A helical minibinder against a bacterial N-acetyltransferase

The starting design is an 85-residue minibinder that lays its first two helices against a bacterial N-acetyltransferase.

Target: MSAVAFSEKDQRSLRHRSGEAPTAARKEAKIRDAVEADLPAIIGIYNAAVATRISTAQLEPVTVAGRRDWLSEHSPNRHPFWVAEIDGCVRGWLSFKSFLPRCAYRGTIELSVYVDERFRRRGVARHLLEAGIARAPSLGINAMVGLIFADNESSLRLFERLGFERWGLFPRIARLDDVERDLVVMGRHCTTLKGASS

Starting binder: SLSPEERRRRQRELLDYLIDVLDSAIAEAGGDVSDPRVQFFVKAIIETLGADDPAELERLKAQAEGMSAQERLDFALEEVKKRFQ

Binder helix 1 follows the target helix running from Glu36 to Thr52 and reaches the loop carrying Asp116, Glu117 and Arg118. Binder helix 2 lies between that target helix and the loop around Glu60 and Pro61. All structures and outcomes here are computed and may not reflect real binding.

Design 1. The swap p.Ala44Ile replaces a helix 2 methyl resting on target Pro61. Modeling suggests that the binder loses much of its affinity. No reliable pose emerges, perhaps because a branched side chain cannot fit here.

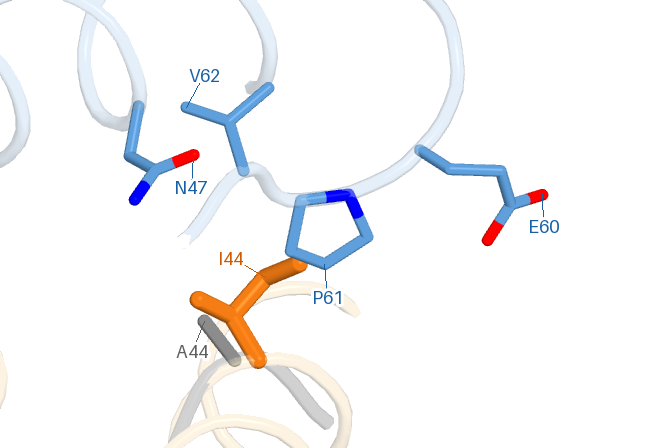
p.Ala44Ile on the parent's pose near target Asn47 and Pro61, with the old side chain gray, the new orange and target residues blue. These views use one predicted model apiece and draw its polar contacts as dashes; the text follows the consensus of the predictions, so the two can differ.

Design 2. In p.Ala51Val, the old alanine sits in a binder loop against target Thr63. Think of this as a large predicted downgrade. Valine reaches Ala65 too, but binder Tyr17 leaves Asp116 and binder Glu47 leaves Pro61, suggesting that the bulk shifts the binder.

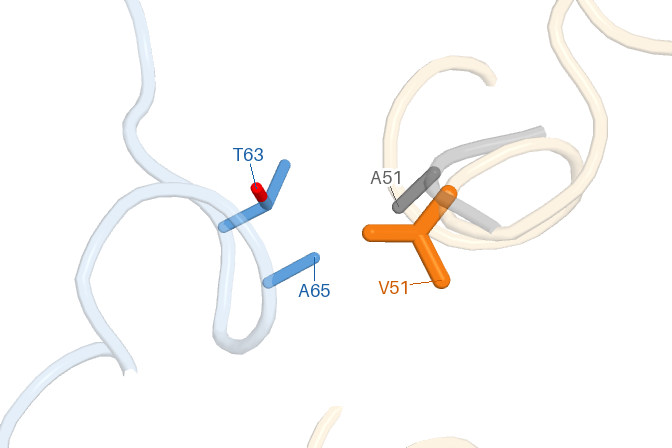
p.Ala51Val beside target Thr63 and Ala65.

Design 3. The change is p.Ala44Met, again opposite target Pro61. The predicted hold is far looser, with no dependable pose. Flexible methionine fares like isoleucine, so size is the likely problem.

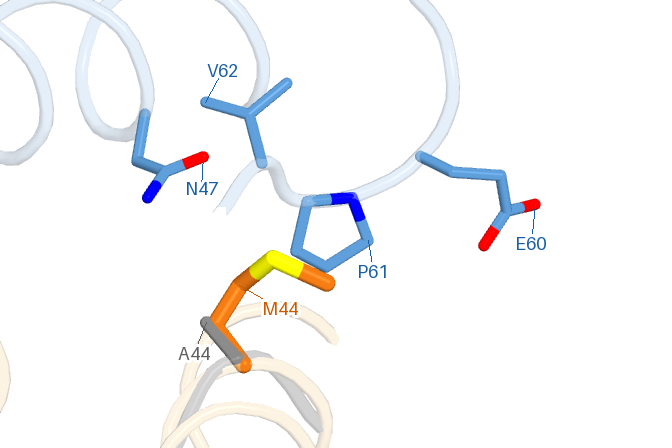
p.Ala44Met on the parent's pose near target Glu60 and Pro61.

Design 4. The swap p.Phe40Arg removes a helix 2 ring nestled among target Asn47, Val50, Ala51, Glu60 and Pro61. Predicted engagement fades sharply, and the placement becomes uncertain. A charged chain probably suits this largely nonpolar patch poorly.

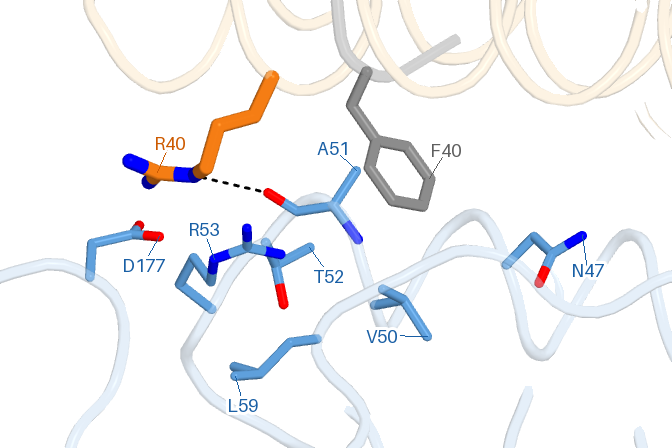
p.Phe40Arg near target Val50, Ala51 and Arg53.

Design 5. In p.Leu14Asn + p.Ser24Gln + p.Phe40Ile, the leucine lies on target Ile43, the serine has no steady partner, and the ring covers the Val50 patch. This binder is expected to bind far less tightly and finds no convincing pose. Either lost hydrophobic contact could be responsible.

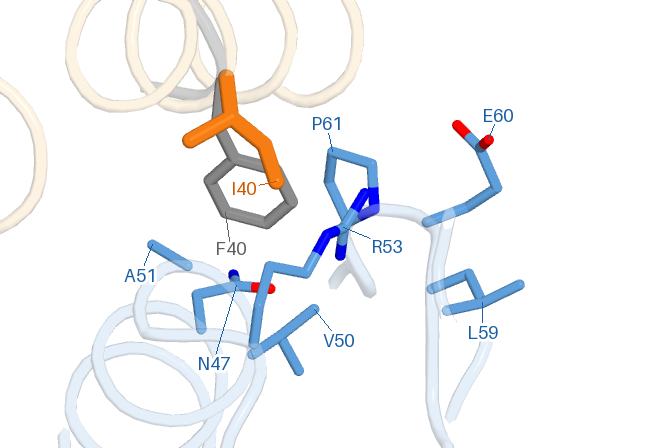
p.Phe40Ile on the parent's pose near target Val50 and Pro61.

Design 6. The swaps p.Phe40Val + p.Glu47Asp + p.Ala51Leu alter three residues lining the target's Glu60 to Thr63 stretch. For predicted binding, they are strongly detrimental, leaving no trustworthy pose. Shrinking position 40 and enlarging position 51 are both plausible causes.

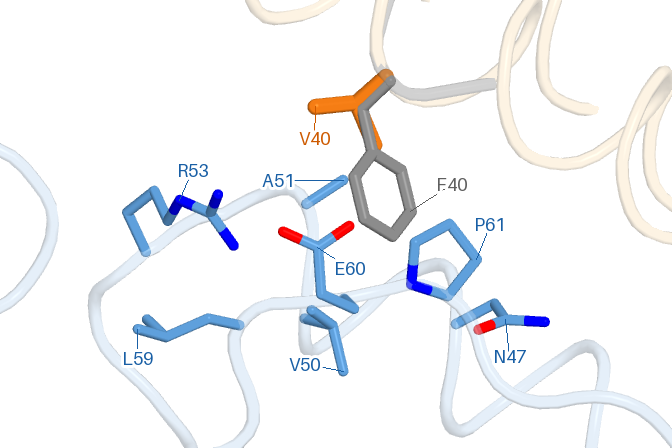
p.Phe40Val on the parent's pose near target Val50 and Pro61.

Design 7. In p.Glu13Lys + p.Thr48Arg + p.Ala51Asn, the glutamate touches target Pro40, while the threonine grazes Thr63 and the alanine rests on it. Modeling suggests a large loss of affinity, without a settled pose. Two larger side chains may crowd Thr63, though the charge changes could also matter.

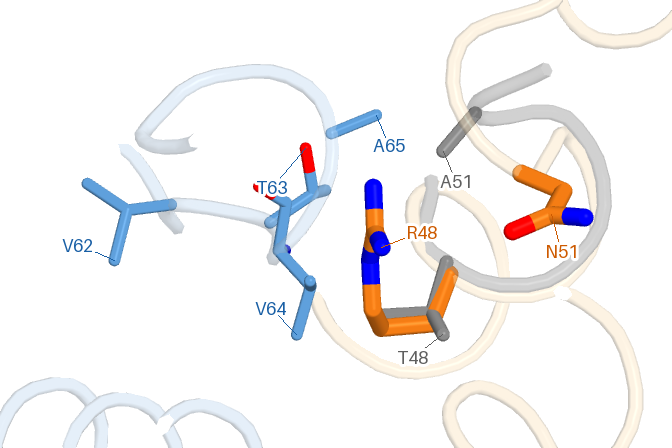
p.Thr48Arg and p.Ala51Asn on the parent's pose near target Thr63 and Ala65.

Design 8. The swap p.Tyr17Val takes away a helix 1 ring covering target Gly44, Ile45 and Asp116. Count this as a major predicted downgrade, with no reliable placement. Glycine leaves room on a helix surface that a ring can fill and valine probably cannot.

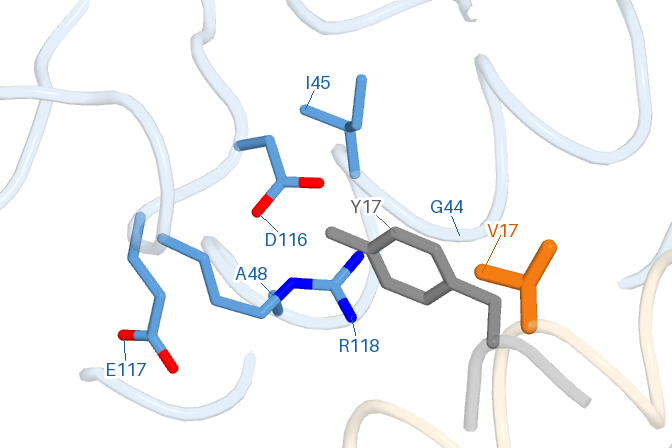
p.Tyr17Val near target Gly44, Ile45 and Asp116.

Design 9. The change is p.Val21Met + p.Thr48Ala + p.Val80Ile, where the old residues respectively brush target Glu117, brush Thr63 and sit off the interface. The predicted hold is looser. Met21 reaches Ala48, Glu117 and Arg118, while binder Ala48 has no steady partner and binder Arg10 loses Glu36. No single swap can be blamed.

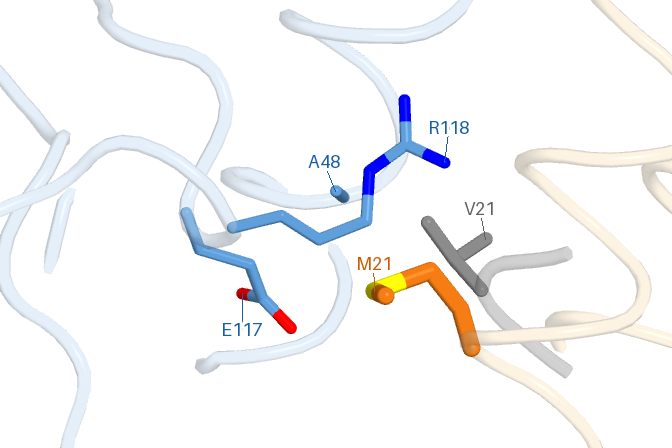
p.Val21Met beside target Ala48, Glu117 and Arg118.

Design 10. The swap p.Val21Tyr alone replaces the valine skimming target Glu117. Predicted engagement intensifies, and this becomes the parent sequence. Tyr21 contacts Gly44, Ala48, Glu117 and Arg118 and hydrogen-bonds to Asp116, while binder Tyr17 shifts from Ile45 and Asp116 toward Ala41. A ring tipped with a hydroxyl seems well suited to bridging the target's helix and charged loop.

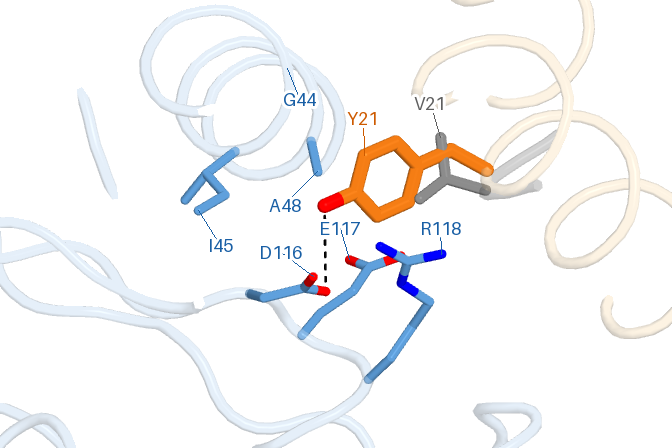
p.Val21Tyr among target Ala48, Asp116, Glu117 and Arg118.

Design 11. The swap p.Glu47Met removes a negative charge close to target Glu60. The binder is expected to bind about as tightly as the parent sequence, which stays. Methionine lies on Pro61, and the apparent repulsion it relieves probably costs little.

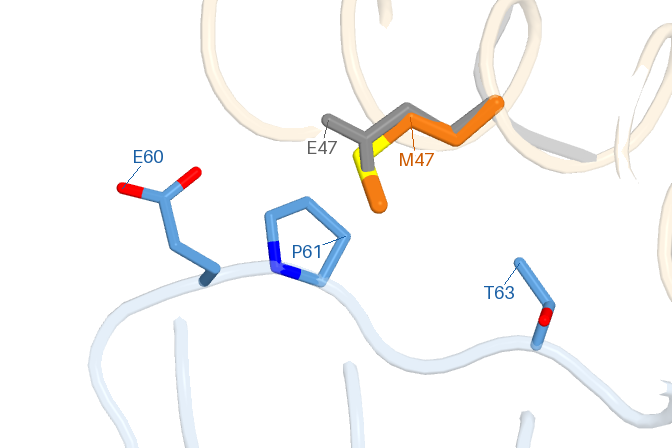
p.Glu47Met beside target Glu60 and Pro61.

Design 12. Of the residues replaced in p.Arg10Leu + p.Asp35Ala + p.Ala55Gly, only the arginine meets the target, bonding to Glu36's side chain and backbone and touching Pro40 and Val64. For predicted binding, the set is neutral and is not kept. Leu10 retains Pro40 and Val64, and binder Leu2 picks up Glu36, so the salt bridge looks dispensable in this setting.

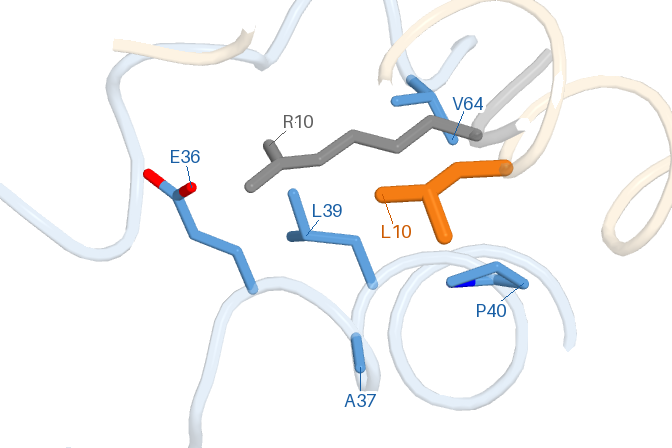
p.Arg10Leu near target Glu36, Pro40 and Val64.

Design 13. The swap p.Leu14Met alters a residue seated among target Pro40, Ile43 and Val64. Modeling suggests a steep drop in affinity. Methionine keeps all three partners, although binder Arg10 loses its backbone hydrogen bond, Tyr17 leaves Gly44 and Leu18 leaves Asn47. Leucine's shape may seat helix 1 better, but the contacts hardly explain so large a drop.

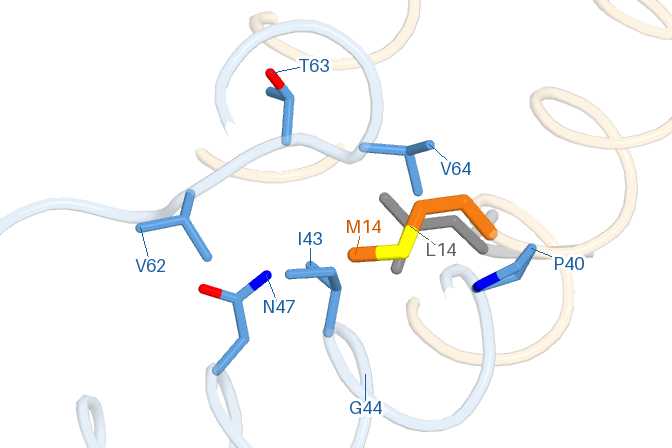
p.Leu14Met among target Pro40, Ile43 and Val64.

Design 14. In p.Ser24Tyr + p.Phe41Met + p.Asp52Glu, the serine has no steady partner, the phenylalanine covers target Ala48 and Ala51, and the aspartate grazes Ala65. Think of this as a predicted upgrade, and the new parent sequence. Tyr24 lies against Glu117 and Arg118 and hydrogen-bonds to Glu117, while Met41 and Glu52 touch only lightly. Binder Tyr17 regains Ile45 and now bonds to Asp116, and Tyr21 bonds to Glu117. This network may explain the gain, though no swap is tested alone.

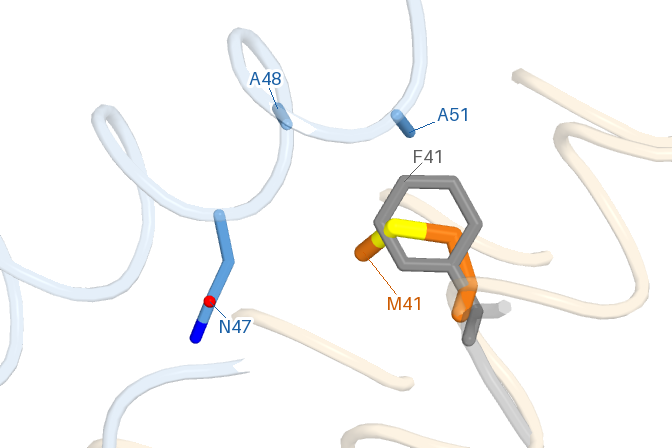
p.Phe41Met beside target Asn47, Ala48 and Ala51.

Design 15. The change is p.Arg10Tyr + p.Tyr21Gln + p.Tyr24Asn, replacing the partner of target Glu36 and two rings bonded to Glu117. The predicted hold is looser. Tyr10 packs around Pro40 without a salt bridge, Gln21 keeps only Ala48, and Asn24 still bonds to Glu117. Thinner coverage of the target loop is a plausible cause.

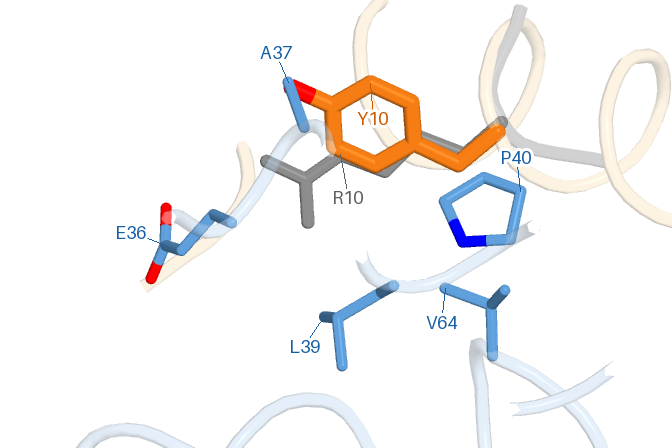
p.Arg10Tyr near target Glu36, Ala37 and Pro40.

Design 16. The swap p.Tyr21Lys removes the ring that touches target Ala48 and Arg118 and bonds to Glu117. Predicted engagement falls away sharply. Lysine keeps Ala48 but sits near Arg118, and binder Tyr24 loses its Glu117 bond. Repulsion probably compounds the loss of the ring, despite the acidic residues nearby.

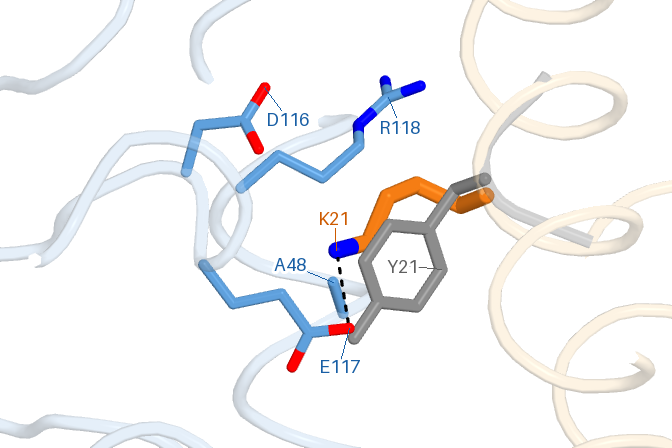
p.Tyr21Lys near target Ala48, Glu117 and Arg118.

Design 17. In p.Glu13Val + p.Tyr17Thr + p.Phe40Tyr, the old residues respectively contact target Pro40, the Gly44, Ile45 and Asp116 surface, and the Val50 patch. This binder is expected to bind far less tightly. Val13 keeps Pro40 and Tyr40 adds hydrogen bonds to the backbone of Leu59 and Glu60, but Thr17 only skims Gly44. Binder Asp20 loses its Arg118 salt bridge, and Tyr21 and Tyr24 their Glu117 bonds. Design 8 makes position 17 the leading suspect.

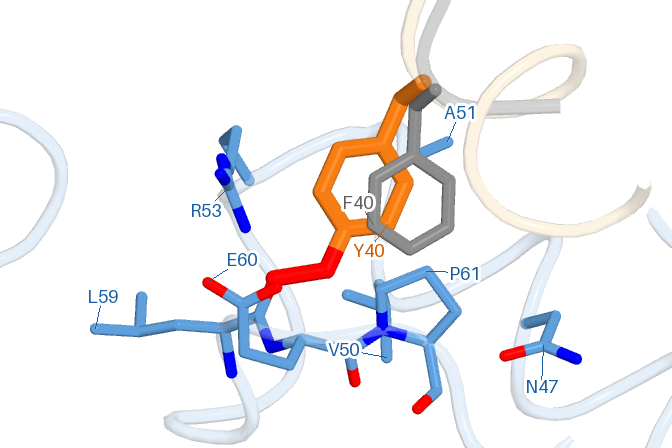
p.Phe40Tyr near target Val50, Leu59 and Glu60.

The best is design 14, carrying p.Val21Tyr + p.Ser24Tyr + p.Phe41Met + p.Asp52Glu. It has a confidently modeled interface and is predicted to bind far better than the start.

Final binder: SLSPEERRRRQRELLDYLIDYLDYAIAEAGGDVSDPRVQFMVKAIIETLGAEDPAELERLKAQAEGMSAQERLDFALEEVKKRFQ

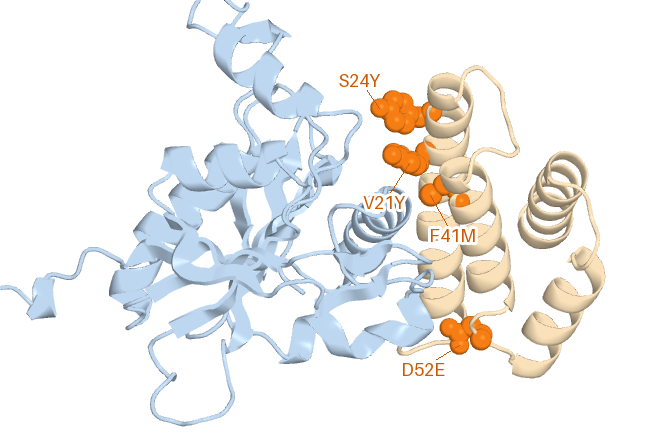
The final complex, with the target pale blue, the binder pale orange and the changed side chains as orange spheres.

For this target, the predictions favor tyrosines at binder positions 17, 21 and, less certainly, 24, covering the surface from target Gly44 to Arg118 and hydrogen-bonding to Asp116 and Glu117. They favor leucine at 14 against target Ile43, phenylalanine at 40 on the Val50 patch, and alanine at 44 and 51 against Pro61 and Thr63. Binder Asp20, Arg37 and Lys43 form salt bridges with Arg118, Glu117 and Glu60, though their worth is untested, and positions 10 and 47 appear more forgiving. The predictions argue against bulk at 44 or 51, small residues at 17, positive charge at 21 or 40, and even methionine at 14.